The target is a TetR-like C-terminal domain-containing protein from Bacillaceae. Its site is a largely helical surface, rich in aromatic side chains and bordered by charged ones.

Target sequence: MEWVDATKTYFEYFESNYLFFSTMLASKAAPSFRRKFLEFLIEAFKDEVDKTKNHSLNADIIVKFAANAYVGVLESWLKEGMPYPPYVMAKEMGILLERIVDAHKFYMRQGFTESPKYFIKMLPKSD

Starting design, a 90-residue minibinder: MLRKILTKGIKGLKRMVKRFEKFLEKGDFKDKKEEKFEIRFAEFIYEAAKEFVKEDSDDDDEEEKLFELLEEAFEKFREIRKKRRKKKKD

This is the structural model for those sequences.
């Protein structure tokens, strides 16, 4: 739920300054905005994964995956004229982000190592 | 038309910055991770806005006026941030 609240706050910030950010995304500054936002999110997701005290190659990939998805969804939402309110975006995105981060915790609770051969147990069998 | 959008947008960011200033002045966050993220988010917004003004101003005089407006909006935030960095080095 912490990610849901944080996402709502950030989408509300962008909504409150919509014209500024939507114009920026249509300008020469769009790549710089995307890069800076991505850097911010990567650090945020790293700090969340570091709470588990379990570091792996999978964790690095998960962090980058989540950060890029977040930026992409936000950019699309702004470009489309904010078709859903921030609380809806936060609910759907926050749940997905928690699942992505919690998948790493699930592996560690099953006693898996950082070896790729052990991630086969992660896959749902018939659930 | 772009000048008006940039001016209005920078003024709109001022409300966000005042919220961060209140967090920094109180120094009373739930935990240090929340403070760190709020500061980093404000810094990201500031740097992105700077680049936007730089890349999309066609007139040096308008660019300078917009930079001054942006610096004014973030002035107190940057001063507080600078003081906190000094304390940590001590």
């Amino acid at each position: 739920m912490e990610w849901v609240d944080a996402t709502k706050t950030y989408f509300e910030y962008f909504e409150s300054n919509y014209l500024f950010f939507s114009t920026m995304l249509a300008s020469k500054a769009a790549p710089s905005f995307r890069r800076k936002f991505l850097e911010f999110l990567i650090e945020a997701f790293k700090d969340e994964v570091d709470k588990t005290k379990n570091h792996s190659l999978n964790a690095d990939i998960i962090v980058k995956f989540a950060a890029n998805a977040y930026v992409g969804v936000l950019e699309s939402w702004l470009k489309e004229g904010m078709p859903y309110p921030p609380y809806v975006m936060a609910k759907e995105m926050g749940i997905l982000l928690e699942r992505i981060v919690d998948a790493h915790k699930f592996y560690m609770r099953q006693g898996f190592t950082e070896s790729p051969k052990y991630f086969i147990k992660m896959l749902p069998k018939s659930d | 038309m772009l000048r008006k959008i940039l001016t209005k947008g920078i003024k709109g960011l001022k409300r966000m910055v005042k919220r961060f200033e209140k967090f920094l002045e109180k120094g009373d966050f739930k935990d240090k991770k929340e403070e760190k993220f709020e500061i980093r988010f404000a810094e990201f917004i500031y740097e992105a806005a700077k680049e936007f003004v730089k890349e999309d101003s066609d007139d040096d005089d308008e660019e300078e006026k917009l930079f001054e407006l942006l610096e004014e909006a973030f002035e107190k935030f940057r001063e507080i941030r600078k003081k906190r960095r000094k304390k940590k080095k001590d």

The binder's helix 2 initially lays F41, F44, I45 and F52 along a hydrophobic strip that includes target Y13, F14, F20, F21, F33 and F37, with helix 1 alongside. All structures and outcomes here come from computation, and none from experiment. Every swap is in the binder.

Trial 1, G9->A + F37->I + F41->Q, is predicted to be severely damaging, and no reliable complex emerges. Binder F41 normally nestles among target Y10, Y13, F14 and F40, where polar glutamine seems a poor substitute. The other swaps, at positions near target N17 and A44, may also contribute.

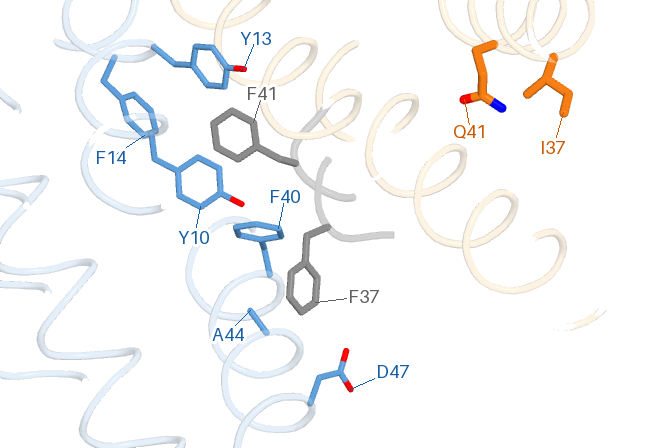
F41->Q and F37->I, overlaid on the earlier pose near target Y10, Y13, F14, F40, A44 and D47, with old side chains gray, new ones orange and target residues blue. Only one of the repeated predictions is pictured each time, with dashes for its possible hydrogen bonds; the text follows the consensus of the predictions, so the two can differ.

In trial 2, G9->S + R19->P + F41->Y, predicted binding is greatly reduced, again without a dependable pose. Tyrosine keeps the ring but brings a hydroxyl into the target's aromatic cluster, while proline could disrupt helix 1. Neither effect is isolated.

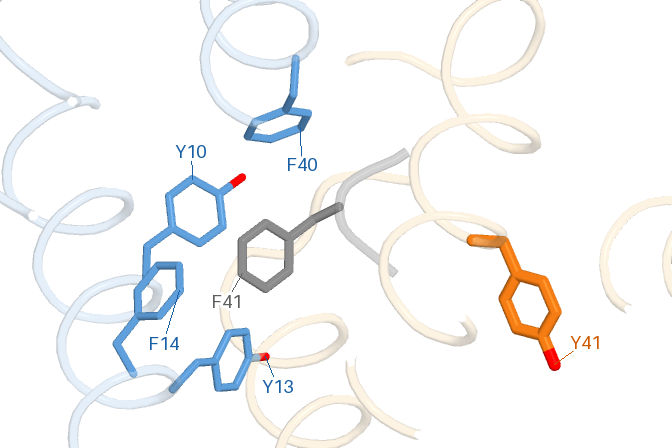
F41->Y overlaid on the earlier pose, with target Y10, Y13, F14 and F40.

With I45->R in trial 3, the modelled interaction gets far weaker and the binder's placement becomes uncertain. Isoleucine rests against target F14 and F21, so this lone swap suggests that a long, charged side chain is unwelcome between those rings.

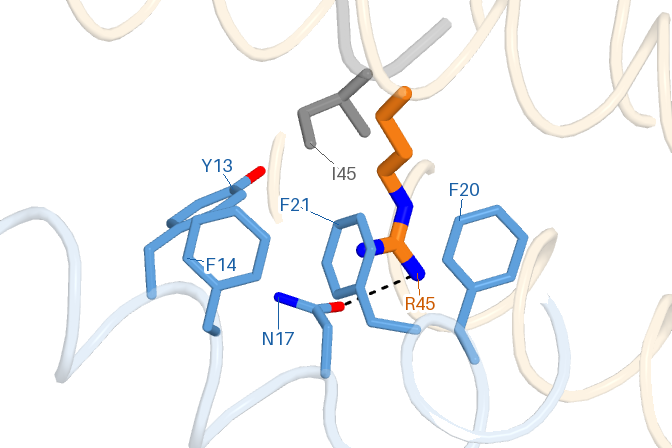
I45->R beside target F14, F20 and F21.

Trial 4, I5->F + E38->D + F52->M, is expected to give a much weaker binder, with no trustworthy pose. Binder F52 spans target F20, T23, M24, S27 and A29, a patch that flexible methionine may fill less well. A bulkier residue 5 could also crowd target L19 and T23.

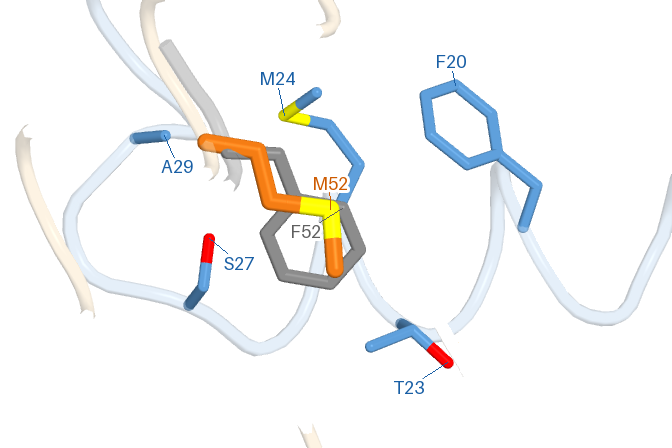
F52->M among target F20, T23, M24, S27 and A29.

For trial 5, F37->H + R40->F + F52->R, predicted binding falls steeply and no convincing complex forms. The binder gives up the R40 salt bridges to target E43 and D47 and puts a charge in the mostly nonpolar seat of F52, though the blame cannot be apportioned.

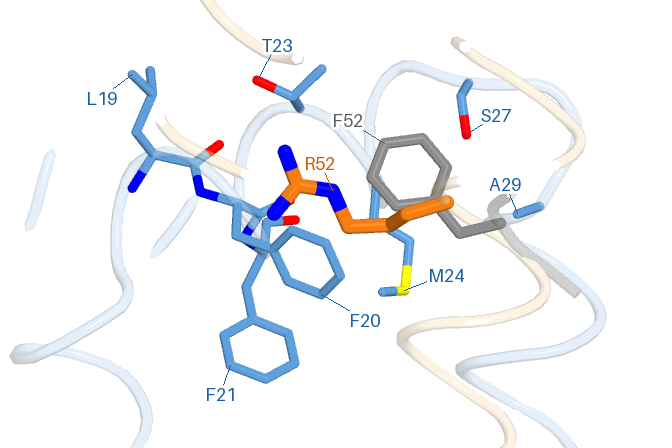
F52->R overlaid on the earlier pose, near target F20, T23, M24 and A29.

Trial 6, D56->E, is predicted to be highly advantageous. Aspartate hydrogen-bonds to target S27, whereas glutamate lies against S27 and bonds to the backbone of target K28. The extra methylene probably supplies the reach to that loop. Binder G9 also gains a backbone hydrogen bond to target N17, and binder R19 a salt bridge to target E12. This becomes the best design so far.

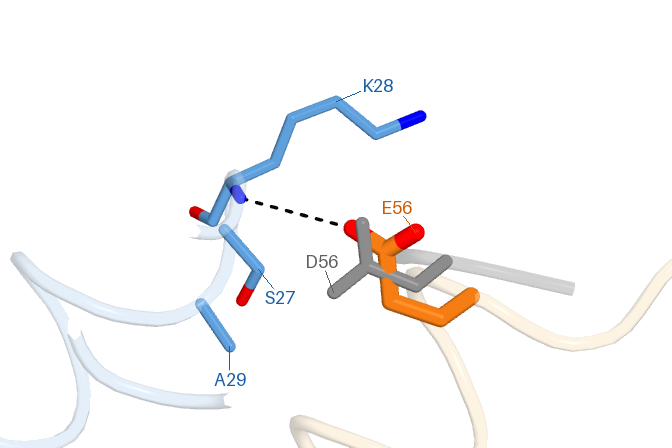
D56->E beside target S27, K28 and A29.

In trial 7, E51->D leaves predicted binding essentially unchanged. The shorter acid still touches target S32, adding a hydrogen bond to it and a salt bridge to target K36, while the binder's R19 bridge disappears. These changes may offset each other, and the swap is not kept.

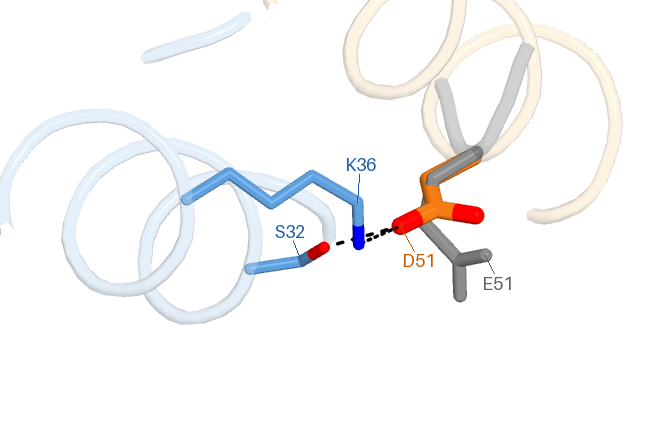
E51->D with target S32 and K36.

The variant in trial 8, G9->M + F23->M + R40->Y, is predicted to bind far more weakly. Binder M9 touches target F20 but loses the bond to N17, and binder L13 leaves target F20 and F21, suggesting that the added bulk pushes helix 1 away. Binder Y40 still meets target F40 but cannot form arginine's salt bridge to D47. Position 23 remains outside the interface.

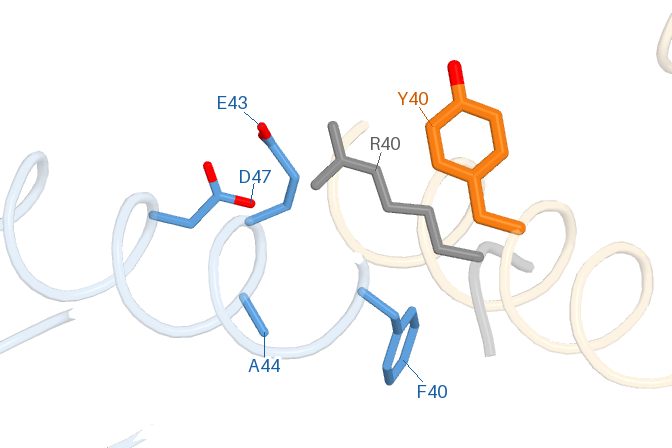
R40->Y near target F40, E43 and D47.

E55->L, in trial 9, is predicted to be tolerated, with no clear gain. Glutamate only grazes target K28, while leucine settles against K28 and A29. The binder's R19 bridge is again lost, and the swap is set aside.

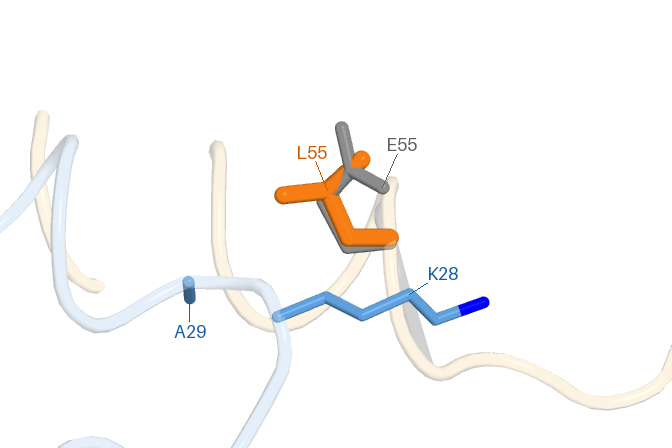
E55->L beside target K28 and A29.

Trial 10, L13->F + K33->D + F37->L, makes the modelled interaction much weaker. Binder D33 replaces a like-charge encounter with target K51 by a salt bridge, but loses its hold on D47. Binder L37 turns from target M1, A44 and D47 toward Y10 and F40. The pose moves and the bond to target N17 breaks, perhaps because binder F13 fits poorly where leucine met target F20 and F21.

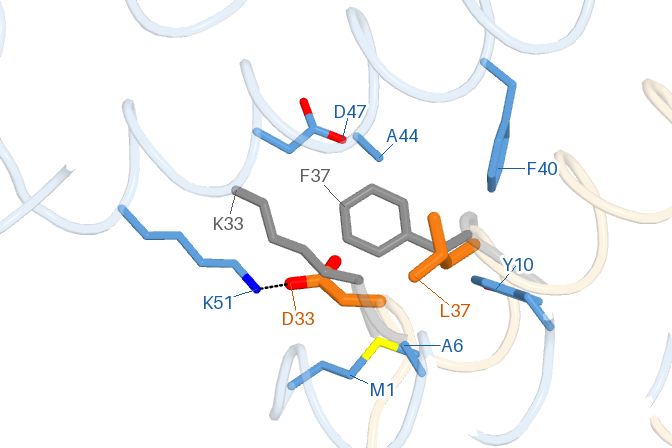
F37->L and K33->D near target Y10, F40, A44, D47 and K51.

In trial 11, R40->N + A49->S + E55->L, predicted binding is improved. Binder N40 stays against target F40 without the D47 salt bridge, and binder K36 gains a bridge to target E43. Binder S49 touches target F20 as alanine did, while L55 contacts target K28 and A29 and adds a backbone hydrogen bond to K28. Since E55->L alone was neutral, the gain probably involves the other swaps or the combination. All three enter the best design so far.

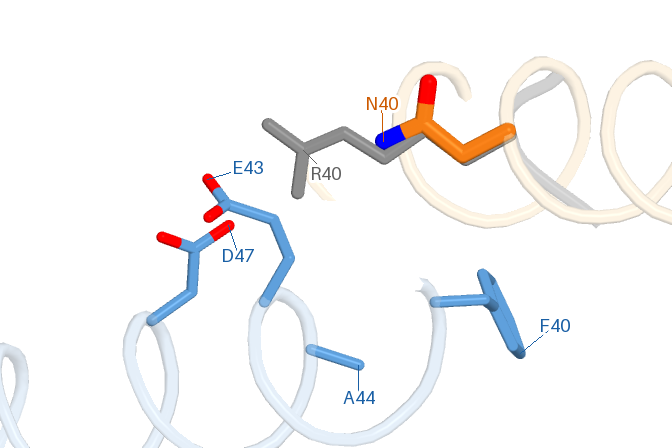
R40->N near target F40, E43 and D47.

Trial 12, M16->F + F37->L + E51->D, leaves the modelled interaction about as strong as before. Binder F16 keeps methionine's contact with target Y13, L37 exchanges target A44 for M1, W3 and F40, and D51 again bonds to target S32 and K36. The new contacts bring no net benefit, and none of the swaps is retained.

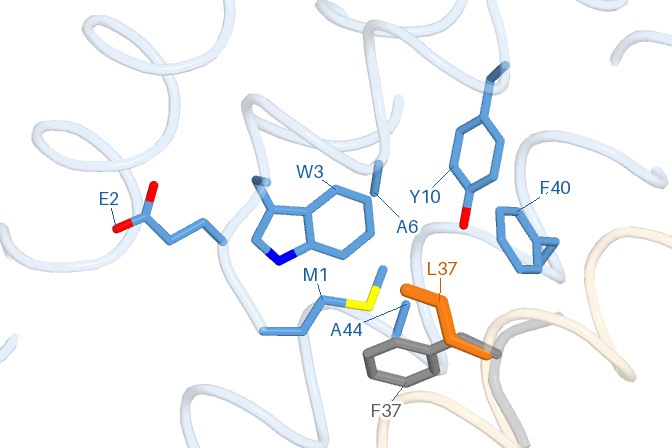
F37->L among target M1, W3, F40 and A44.

Trial 13, L13->F + E38->R + F41->P, is predicted to be very damaging and yields no credible pose. Proline removes the ring from the target's aromatic cluster and probably distorts helix 2. The larger residue 13 and the charge reversal near target Y10 and Y13 could add to the harm.

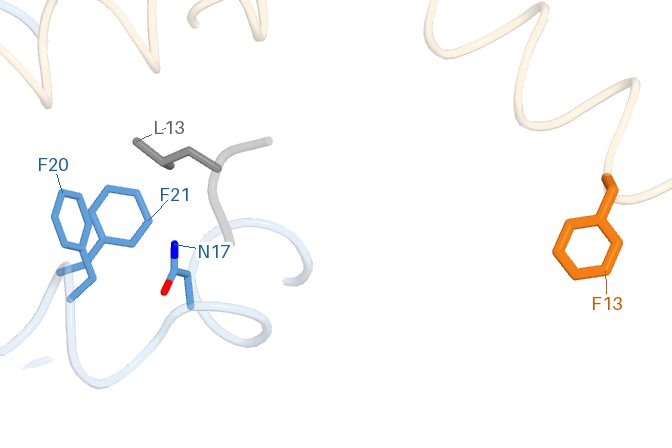
L13->F overlaid on the earlier pose, with target N17, F20 and F21.

With R19->K + F37->L + F67->L in trial 14, the design is predicted to bind more tightly. Binder L37 leaves target A44 for W3 and F40, whose rings suit a branched hydrophobic side chain. Binder K19 loses arginine's contact with target Y13, and position 67 in helix 3 stays clear of the target. F37->L also appeared in neutral and unfavorable combinations, so contacts alone do not explain the gain. This is now the best design so far.

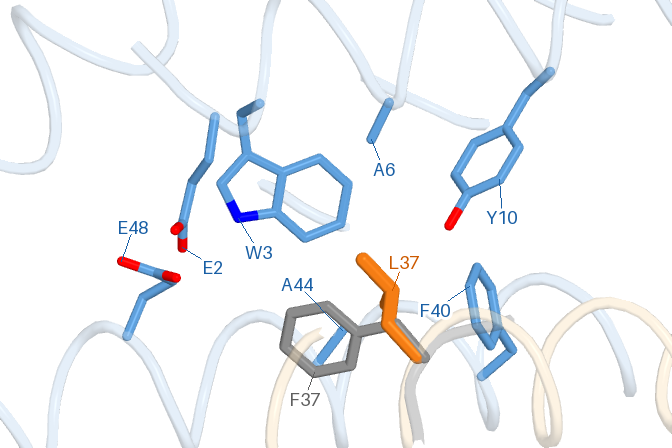
F37->L near target W3, Y10, F40 and A44.

Predicted binding is reduced in trial 15, M16->F + K33->E + R84->Y. Binder E33 forms a salt bridge with target K51, F16 stays on target Y13, and Y84 makes no lasting contact. However, binder G9 loses target N17 and binder F20 loses target Y13, so a rearranged helix 1 may outweigh the better charge pairing.

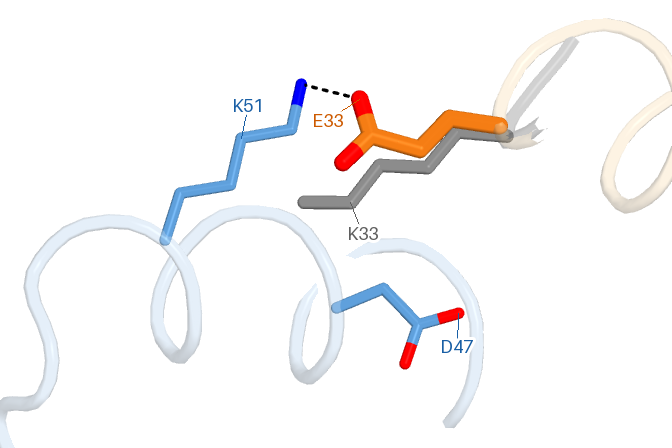
K33->E beside target D47 and K51.

Trial 16, K8->G + E34->M + A73->V, is expected to give a weaker binder. None of the original residues steadily touches the target, and of the new ones only G8 brushes target N17. Yet binder G9 loses its hydrogen bond and L13 leaves target F20 and F21. The effect is presumably indirect, possibly through glycine loosening helix 1.

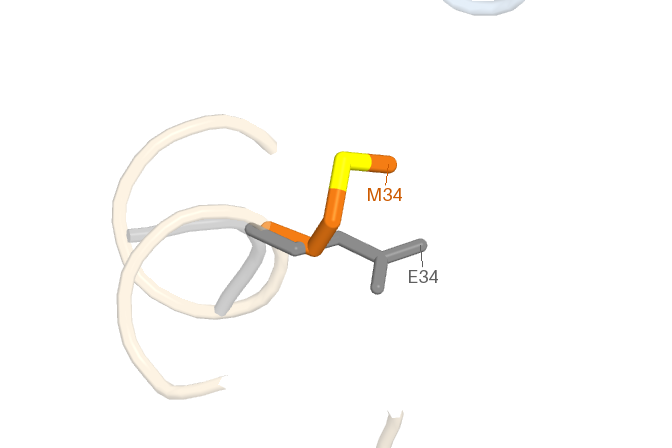
E34->M, with no target residue near enough to be drawn.

In trial 17, I5->W + K36->Y + L37->M, the modelled interaction gets markedly weaker. Binder W5 keeps target T23 but loses L19, Y36 forfeits the salt bridges to target E43 and D47, and M37 keeps target W3 but loses F40. The binder shifts, breaking its hydrogen bonds to target N17 and K28. Lost charge pairing and added bulk are both plausible causes.

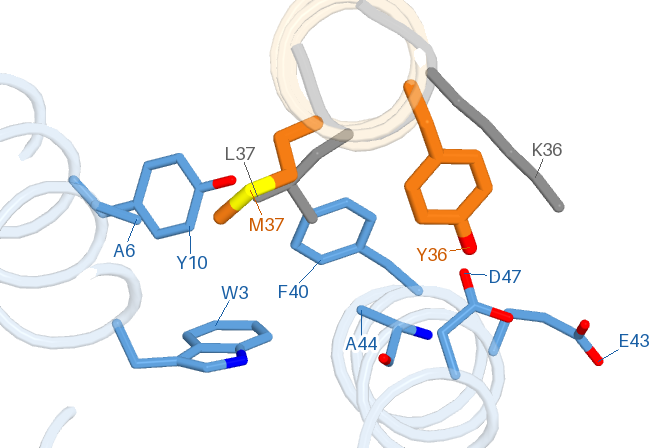
L37->M and K36->Y near target W3, F40, E43 and D47.

The best design overall comes from trial 14 and carries R19->K + F37->L + R40->N + A49->S + E55->L + D56->E + F67->L. It has a confidently modelled interface and is predicted to bind much more tightly than the start.

Final design: MLRKILTKGIKGLKRMVKKFEKFLEKGDFKDKKEEKLEINFAEFIYEASKEFVKLESDDDDEEEKLLELLEEAFEKFREIRKKRRKKKKD

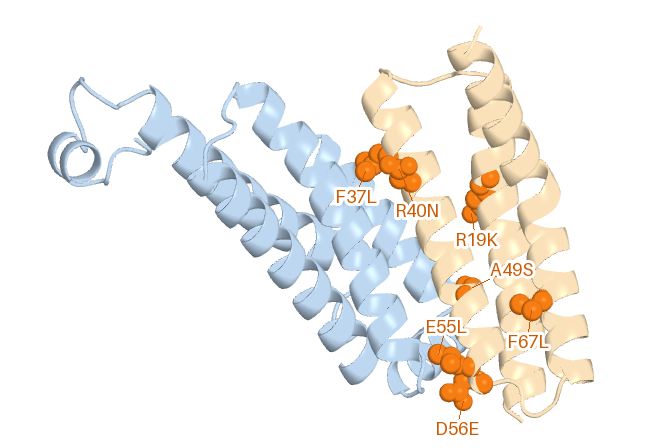
The final complex, with the target pale blue, the binder pale orange and side chains that differ from the start shown as orange spheres.

Against this target, the predictions favor a hydrophobic face on binder helix 2, with phenylalanine at 41, 44 and 52, isoleucine at 45 and leucine at 37 to cover the target's aromatic strip. On helix 1 they favor I5, G9 and L13, a compact set that sits against target L19, N17, F20 and F21. At the edges, they favor binder K36 facing target E43 and D47, and glutamate at 56 reaching the backbone of target K28, with L55 beside it.

The predictions disfavor charge at binder position 45 and, in combined swaps, replacing F41 or F52, enlarging residues 5, 9 or 13, or putting proline in the contacting helices. Only the effects at 45 and 56 rest on single swaps that changed the outcome, and F44 is never varied. Extra salt bridges from positions 33 or 51 bring no predicted gain in the variants tried, so preserving the hydrophobic fit and the hydrogen bonds to target N17 and K28 appears to matter more.